# Recognition of enhancer of rudimentary homolog by a nanobody

A protein that covers an exposed β-sheet must fit against its nonpolar side chains while compensating the polar groups that lose contact with water. The target here, enhancer of rudimentary homolog from Bilateria, posed this problem with a sheet of aliphatic and aromatic residues bordered by charges, amides and accessible backbone. The binder was a nanobody (VHH). All structures and outcomes described here were computed, and none was measured in an experiment.

Target sequence: MSHTILLVQPTKRPEGRTYTDYESVNGCMEGVCKLYEEHWKRMNPNSPSITYNISQLCDFIDDVADLSCFVYQADTQTYQPYNKDWIKEKIDMLLC

Starting binder sequence: QVQLQESGGGLVQAGGSLRLSCAASGQISSSYDMGWFRQAPGKEREFVALIDSSGRSPYYADSVQGRFTISRDNAETTVYLQMNSLKPEDTAVYYCAAIDRRSSSSGPLPAYWGQGTQVTVSS

Modelled complex:
Amino acid sequence: MSHTILLVQPTKRPEGRTYTDYESVNGCMEGVCKLYEEHWKRMNPNSPSITYNISQLCDFIDDVADLSCFVYQADTQTYQPYNKDWIKEKIDMLLC
Amino acid sequence: QVQLQESGGGLVQAGGSLRLSCAASGQISSSYDMGWFRQAPGKEREFVALIDSSGRSPYYADSVQGRFTISRDNAETTVYLQMNSLKPEDTAVYYCAAIDRRSSSSGPLPAYWGQGTQVTVSS
């Protein structure tokens, strides 16, 4: 389990920037999916269930103004940063 | 070869202020994001603040929002952390970081870390 930090700026407005901690990379990736699911619910308030595909999620990630994560590296006691492209790949692997 | 050197740590009473500085040496681009992490005794290292090259887009951890201010001087490739209203819970070693978030790689991004500076807040 690697402590993972997520930085998100959902829109171009800097007031919406957030920081979130996760116990693992997979937990962080699920957190990104939840961001999209909350967005989806706002856009589809009358739908009884959530349905989406990986392409819709990747489009959402591409549209987020800033998204990156930091994964703890025990051997160096530092955090390794990763960008949107890496996050999309990890989520794709998790959902496949 | 890039090296980050922190300074400005020390002992301060609760409610006081400190200003940390971190200067980069070597071939670090001013386009890197720069920031601060900290580690208290017996705790895991945690994020404090990060700022982009424009100096206008900071991130702050919830625990420091409104009390700490990050800023940078791109001419000197130096980042600062102004820490106000300090609490005993802010006691930690503070580490500077420089991160290339502009890389188009899908792998790990370049990152550099300092050796840390001790901040101790007494009650």
């Amino acid at each position: 389990m690697s402590h993972t930090i997520l930085l998100v700026q959902p829109t171009k407005r800097p007031e919406g920037r957030t920081y979130t901690d996760y116990e693992s990379v997979n937990g962080c990736m699920e957190g990104v999916c939840k961001l999209y699911e909350e967005h989806w619910k706002r856009m589809n308030p009358n739908s009884p269930s959530i349905t989406y595909n990986i392409s819709q999620l990747c489009d959402f990630i591409d549209d987020v103004a800033d998204l990156s994560c930091f994964v703890y590296q025990a051997d160096t006691q530092t955090y390794q940063p990763y960008n949107k492209d890496w996050i999309k790949e990890k989520i794709d692997m998790l959902l496949c | 070869q890039v090296q980050l050197q922190e300074s400005g740590g020390g002992l301060v009473q609760a409610g006081g202020s400190l200003r940390l500085s971190c200067a980069a040496s070597g071939q670090i681009s001013s386009s890197y994001d720069m920031g601060w992490f900290r580690q208290a005794p017996g705790k895991e290292r945690e994020f404090v603040a990060l700022i982009d090259s424009s100096g206008r887009s900071p991130y702050y951890a919830d625990s420091v929002q409104g009390r700490f201010t990050i800023s940078r001087d791109n001419a000197e490739t130096t980042v600062y952390l102004q820490m106000n209203s300090l609490k005993p819970e802010d006691t930690a070693v503070y580490y500077c970081a420089a991160i290339d978030r502009r890389s188009s790689s899908s792998g790990p991004l370049p990152a550099y870390w300092g050796q840390g500076t001790q901040v101790t807040v007494s009650s």

Residues are numbered sequentially along each chain, without an antibody numbering scheme. Each trial mutated the parent, meaning the best binder design up to that point, and was judged against it.

At the start, the binder's framework residues Phe37, Phe47 and Trp113 lay across the sheet, among target side chains including Ile5, Leu7, Phe70 and Tyr79. The binder's CDR2 loop reached target Arg17 and Asp66, while CDR3 followed the target from Gln80 to Asn83.

## The sheet face and its borders

Trial 1 combined P58S, Y59G and S106L, and the predicted interaction with the target suffered. In the parent, the Pro58 backbone hydrogen-bonded to target Arg17, Tyr59 lay against target Leu7 and bonded to Asp66, and the binder's Ser106 bonded to target Glu89. The variant could not be placed reliably, and no single mutation could be blamed.

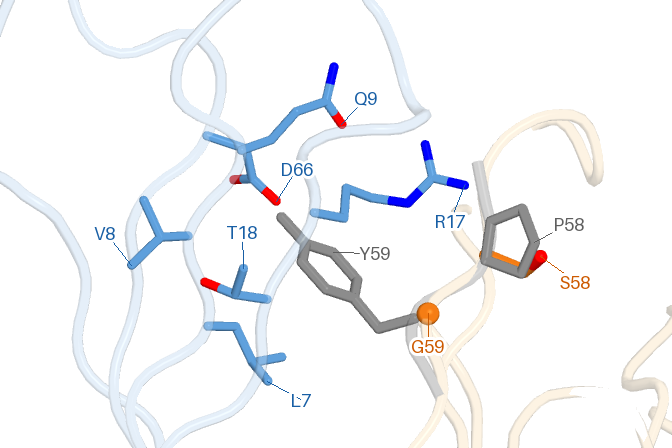
Y59G and P58S are shown with the variant laid onto the parent's pose, old side chains in gray, new ones in orange, and target residues including Leu7, Arg17 and Asp66 in blue. The close-ups each come from a single predicted structure, whose polar contacts are dashed; the text follows the consensus of the predictions, so the two can differ.

Trial 2 gave reason to expect that L50F made binding weaker. Binder Leu50 had rested against target Phe70, whereas the phenylalanine found no lasting contact. Although aromatic rings often pair well, this space apparently suited the smaller, branched leucine.

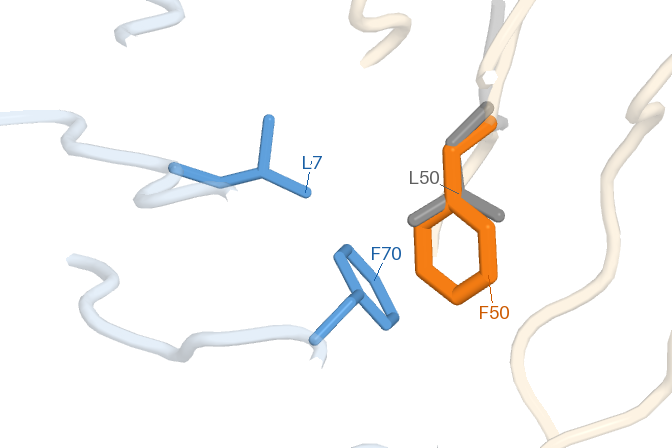
L50F is shown beside target Leu7 and Phe70.

With P108E, in trial 3, the modelled complex seemed more tightly bound. The proline had touched target Gln80 and Tyr82, and the glutamate kept the Tyr82 contact without forming a salt bridge. Binder Gly107 gained a backbone-to-backbone hydrogen bond with target Asn83, which also bonded to the side chain of binder Ser103 in place of the backbones of Ser103 and Ser105. Binder Arg101 lost its bond to target Ser68. Removing the proline ring may have let the loop settle more favorably. This variant became the parent.

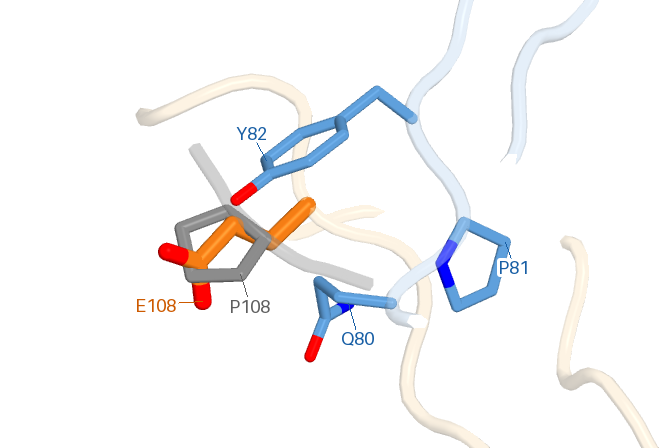
P108E is shown beside target Gln80, Pro81 and Tyr82.

## CDR2 and target Arg17

Trial 4 introduced Y59D, and the computed interaction suffered greatly. The tyrosine had contacted target Leu7, Val8 and Arg17 and hydrogen-bonded to Asp66; with aspartate, no dependable arrangement emerged. A short carboxylate probably could not cover the same nonpolar surface, and target Asp66 may have repelled it.

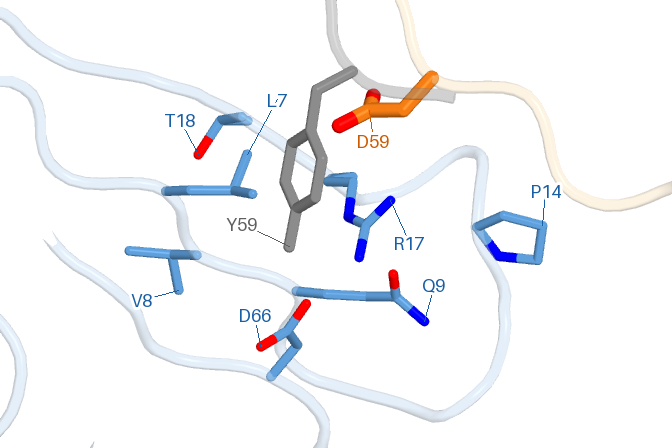
Y59D is shown among target residues including Leu7, Val8, Arg17 and Asp66.

In trial 5, P58T was expected to make binding much weaker. The proline had only grazed target Arg17, and the threonine held no persistent contact. Elsewhere, binder Phe47 left target Leu7, binder Tyr59 left target Val8, and the binder's Ser57 backbone released target Arg17. That arginine now paired with binder Asp33 but lay near the like charge of binder Arg101. Proline therefore seemed to matter mainly by shaping CDR2.

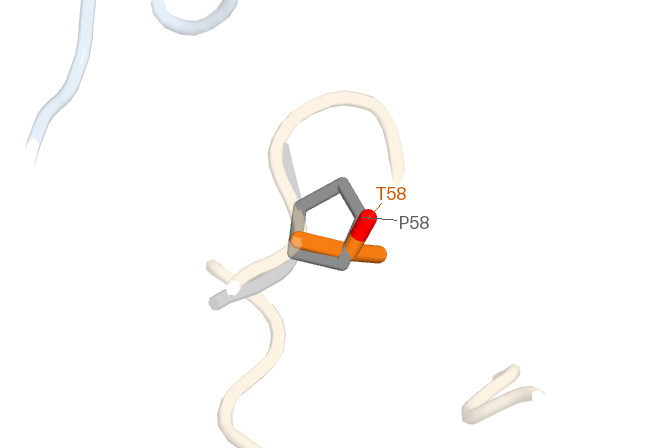
P58T is shown with the parent laid onto the variant's pose and no target residue close enough to draw.

With L50Y, S57M and P58S, in trial 6, the complex was predicted to be far more loosely bound. The parent's Leu50 had met target Phe70, and its Ser57 and Pro58 had adjoined target Arg17, but the variant's position was uncertain. A ring at position 50 and loss of the proline echoed earlier setbacks, although their separate effects here were unknown.

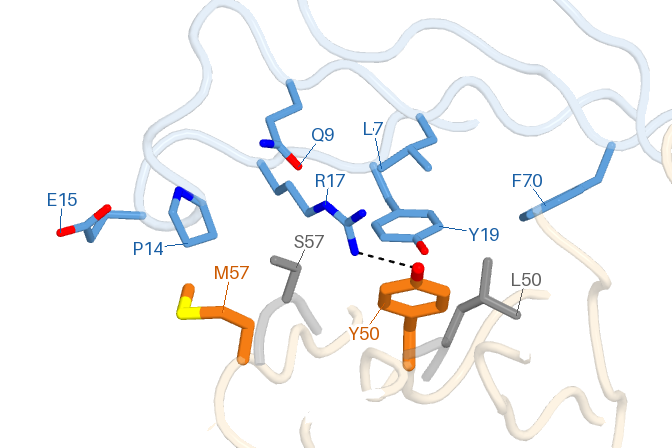
L50Y and S57M are shown with target residues including Leu7, Arg17 and Phe70.

## The loops around the sheet

Trial 7 combined Y32F, S53A and P110N, and the predicted interaction benefited. None of these binder positions touched the target consistently, before or after, so the contacts did not explain the gain. Chemically, the mutations removed two hydroxyl groups and a backbone constraint. All three were carried forward with P108E.

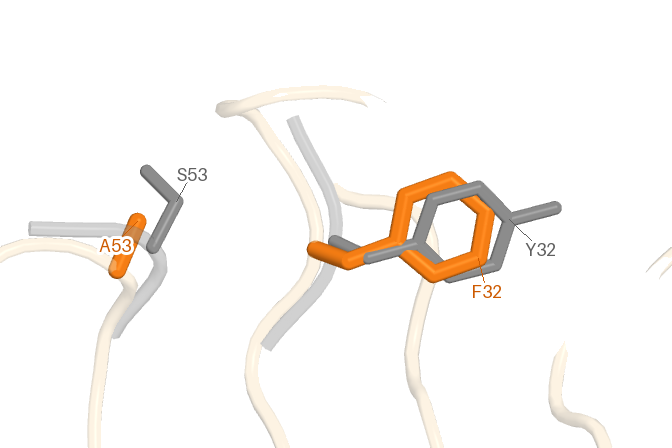
Y32F and S53A are shown with no target residue close enough to draw.

Trial 8 gave reason to expect that S106I made binding much weaker. The serine had only brushed target Trp86, and the isoleucine found no stable partner. Farther away, the backbones of binder Arg45 and Ser57 lost their bonds to target Tyr79 and Arg17, respectively, and binder Tyr59 left target Leu7. A bulky, β-branched residue may have distorted CDR3 enough to unsettle distant contacts.

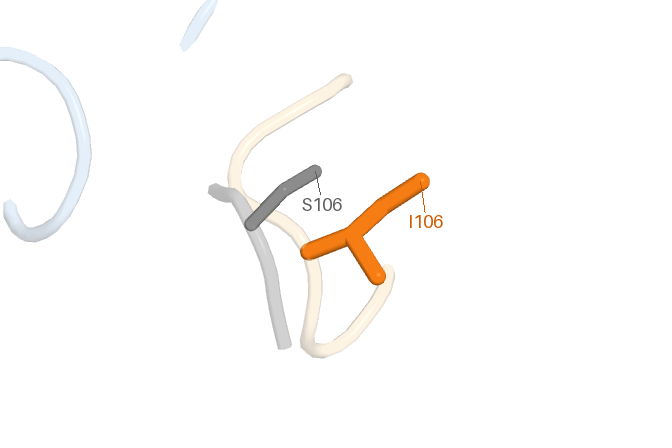
S106I is shown with no target residue near enough to appear.

With Y59F, in trial 9, the modelled complex seemed more loosely bound. Lacking its hydroxyl, the ring lost the hydrogen bond to target Asp66 and exchanged target Leu7, Val8, Arg17 and Thr18 for Ile5, Tyr19, Thr20 and Asp21. The binder's Ser57 backbone also released target Arg17. The hydroxyl probably held the ring in register, a directional role that nonpolar contact alone fills poorly.

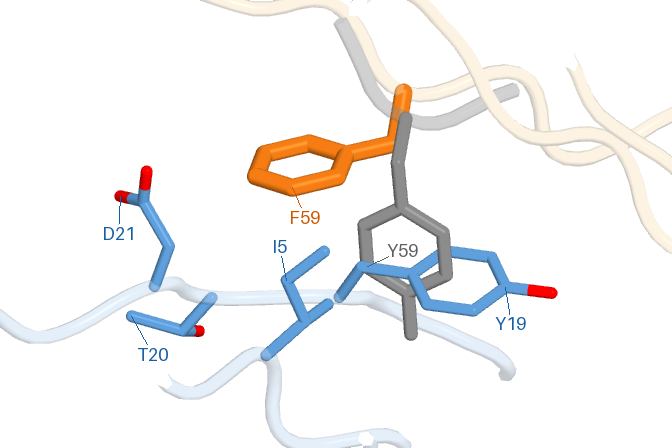
Y59F is shown near target Ile5, Tyr19, Thr20 and Asp21, with the parent laid onto the variant's pose.

Trial 10 combined L50V, D52N and R101L, and the computed interaction suffered severely. In the parent, Leu50 met target Phe70, Asp52 skimmed target Arg17, and Arg101 formed a salt bridge with target Asp66. No trustworthy placement was found for the variant. Loss of the salt bridge was a plausible cause, but could not be separated from the other changes.

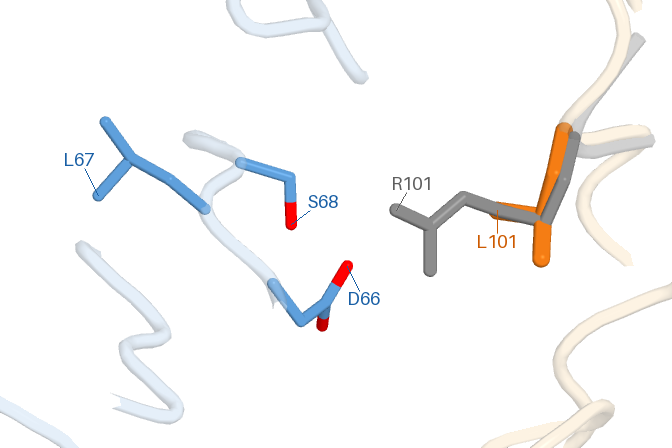
R101L is shown near target Asp66, Leu67 and Ser68, with the variant laid onto the parent's pose.

## The strand through target Pro81 and the Arg17 flank

In trial 11, A111L was expected to make binding much weaker. The alanine's methyl group had sat against target Pro81, and the leucine variant had no well-defined position on the target. There was probably too little room for a larger side chain, even a nonpolar one.

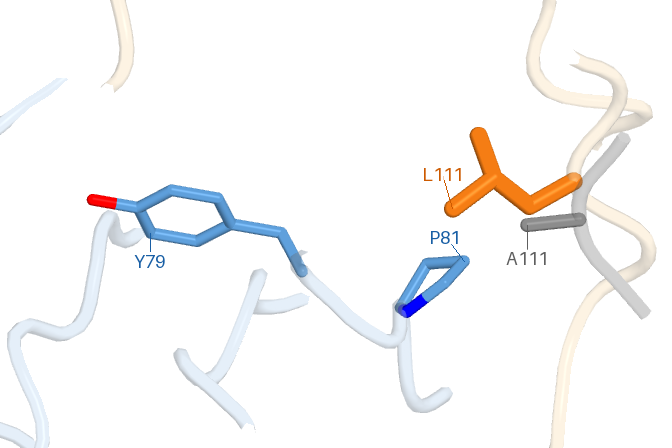
A111L is shown beside target Tyr79 and Pro81.

With S57W, Y59I and S103Q, in trial 12, the predicted complex seemed far more loosely bound. Binder position 57 traded target Arg17 for Pro14 and Glu15. The isoleucine retained only the tyrosine's contact with target Arg17, and binder Leu50 left target Phe70. New hydrogen bonds, from the glutamine to target Asn83 and from binder Arg101 to target Ser68, apparently could not offset the disruption around CDR2.

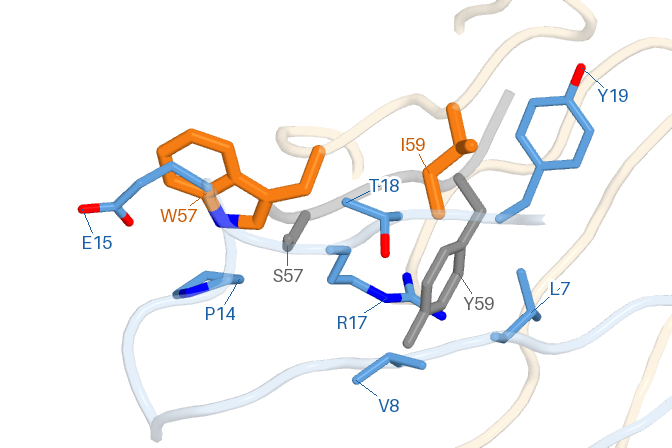
Y59I and S57W are shown with target residues including Leu7, Pro14, Glu15 and Arg17.

Trial 13 combined D52E, S106G and G107S, and the modelled interaction suffered greatly. The parent's Asp52 and Ser106 had made only glancing contacts, with target Arg17 and Trp86, but its Gly107 had bonded backbone to backbone with target Asn83. The variant could not be positioned with confidence. Glycine permits backbone angles that serine disfavors, which offered one possible explanation, untested in isolation.

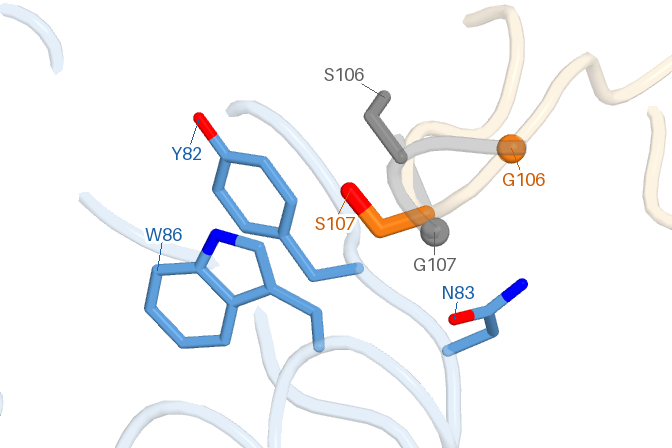
G107S and S106G are shown beside target Tyr82, Asn83 and Trp86.

Trial 14 gave reason to expect that R101I, E108I and L109E together made binding much weaker. Binder Ile101 lost the salt bridge to target Asp66 and made only marginal contacts. Binder Ile108 and Glu109 kept their predecessors' contacts along target Gln80 to Asn83, but the nanobody shifted, losing backbone bonds to target Tyr79 and Arg17. Both the broken ion pair and the cost of placing a carboxylate against target Pro81 and Tyr82 may have contributed.

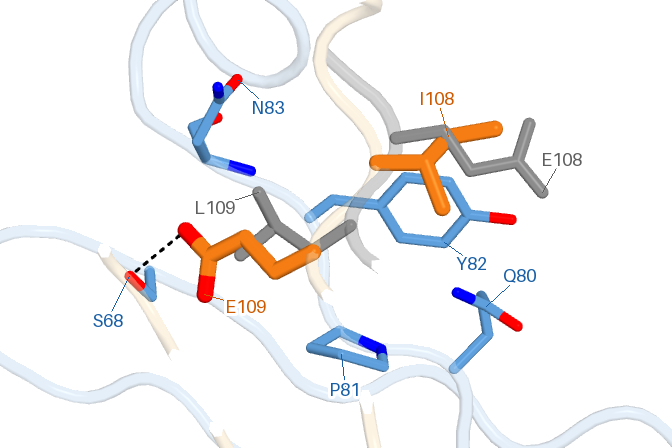
L109E and E108I are shown with target residues including Gln80, Pro81, Tyr82 and Asn83.

With S57Y, S103H and E108H, in trial 15, the computed complex seemed far more loosely bound. Like the earlier tryptophan, binder Tyr57 met target Pro14 and Glu15 instead of Arg17. Binder His103 lost a faint contact with target Asn83, while binder His108 stayed against target Gln80 and Tyr82. The nanobody moved and gave up contacts with target Phe70 and Leu7. A large ring at position 57 may have displaced it, although neither aromatic mutation was tried alone.

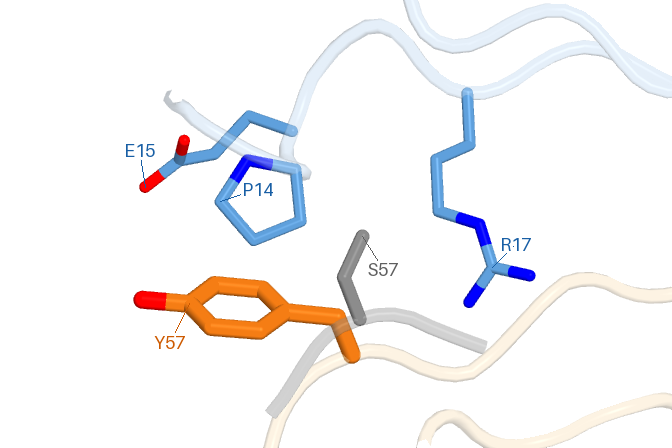
S57Y is shown beside target Pro14, Glu15 and Arg17.

## CDR3 between target Asp66 and Asn83

Trial 16 combined S105T, E108P and N110P, and the predicted interaction suffered heavily. Binder Pro108 still touched target Gln80 and Tyr82, and binder position 110 remained without a regular partner. The threonine's backbone bonded to target Asn83 and binder Ser106 to target Glu89, but binder Gly107 lost its backbone pairing with target Asn83. Restoring the starting prolines thus partly reversed the pattern of trial 3, supporting the inference that this pairing mattered.

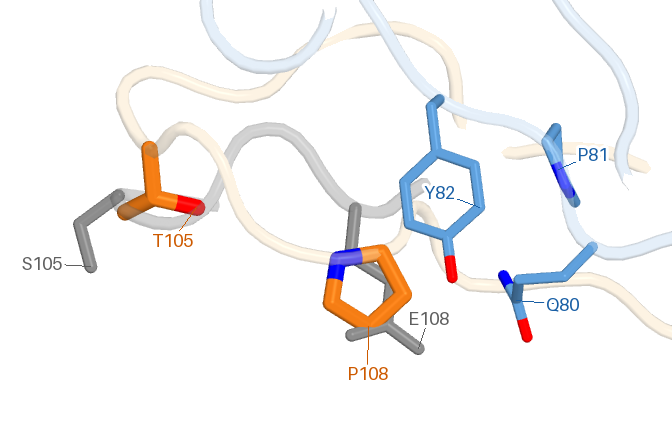
E108P and S105T are shown with target Gln80, Pro81 and Tyr82.

In trial 17, R101K was expected to make binding stronger. Lysine preserved the salt bridge to target Asp66. Meanwhile, target Arg17 switched its hydrogen bond from the backbone of binder Ser57 to that of binder Pro58 and settled against the proline. The compact ammonium group may have satisfied the target's aspartate while crowding its arginine less than guanidinium had. This variant became the parent.

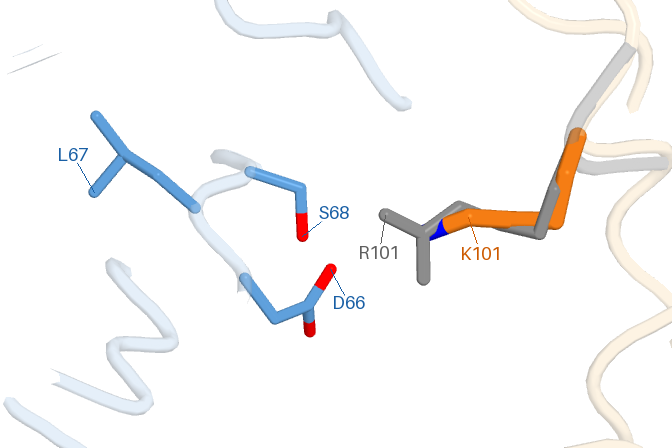
R101K is shown beside target Asp66, Leu67 and Ser68.

With A111S, in trial 18, the modelled complex seemed more loosely bound. Serine still touched target Pro81, and binder Arg45 gained contact with target Tyr79, but target Arg17 moved its hydrogen bond from binder Pro58 back to Ser57. A hydroxyl was probably costly against the nonpolar ring of target Pro81. Together with A111L, this suggested a site suited to a residue both small and nonpolar.

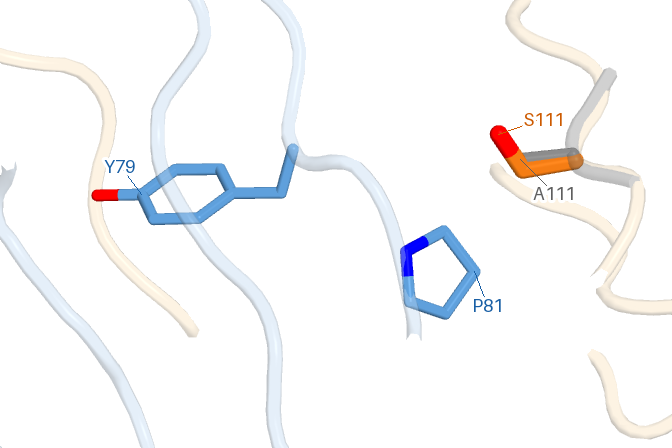
A111S is shown beside target Tyr79 and Pro81.

Trial 19 combined R102Y, S106G and A111S, and the computed interaction suffered greatly. Binder position 102 still had no lasting partner, the glycine grazed target Trp86 as serine had, and binder Ser111 remained against target Pro81. Binder Pro58 no longer rested against target Arg17. A111S alone had cost less, implicating the added mutations, but the contacts did not explain so large a decline. The parent was retained.

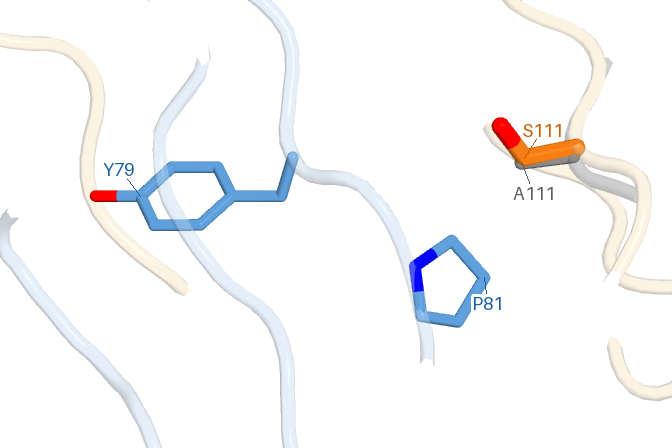
A111S is shown in the combined variant with target Tyr79 and Pro81.

## The interface as a whole

The best design came from trial 17 and carried Y32F, S53A, R101K, P108E and P110N. Its interface was modelled with confidence, and its predicted binding was far better than that of the starting design.

Final binder sequence: QVQLQESGGGLVQAGGSLRLSCAASGQISSSFDMGWFRQAPGKEREFVALIDASGRSPYYADSVQGRFTISRDNAETTVYLQMNSLKPEDTAVYYCAAIDKRSSSSGELNAYWGQGTQVTVSS

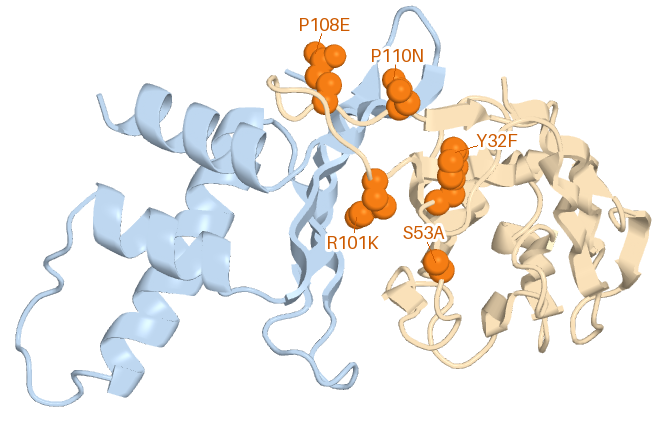
The whole final complex is shown with the target in pale blue, the binder in pale orange and the side chains that differ from the start as orange spheres.

The predictions favored a binder that covered the sheet with nonpolar side chains and matched the polar groups at its borders. Binder Phe37, Phe47, Ile99 and Trp113 supplied much of that cover, although none was mutated. Leucine suited binder position 50 against target Phe70, and alanine suited position 111 against target Pro81. Target Asp66 was best served by tyrosine at binder position 59, with both ring and hydroxyl, and by a positive charge at 101, preferably lysine.

The predictions also favored loops that offered their backbone to the target. In CDR2, this meant a small Ser57 and a rigid Pro58 beside target Arg17. In CDR3, it meant Ser106, Gly107, glutamate in place of proline at 108, and Leu109, a segment that ran along target Gln80 to Asn83. The changes to avoid were added bulk at binder positions 50, 106 and 111, a hydroxyl at 111, and replacement of binder Pro58 or Tyr59. Large residues at 57, uncharged ones at 101 and a carboxylate at 109 were also disfavored, though only on the evidence of combined mutations.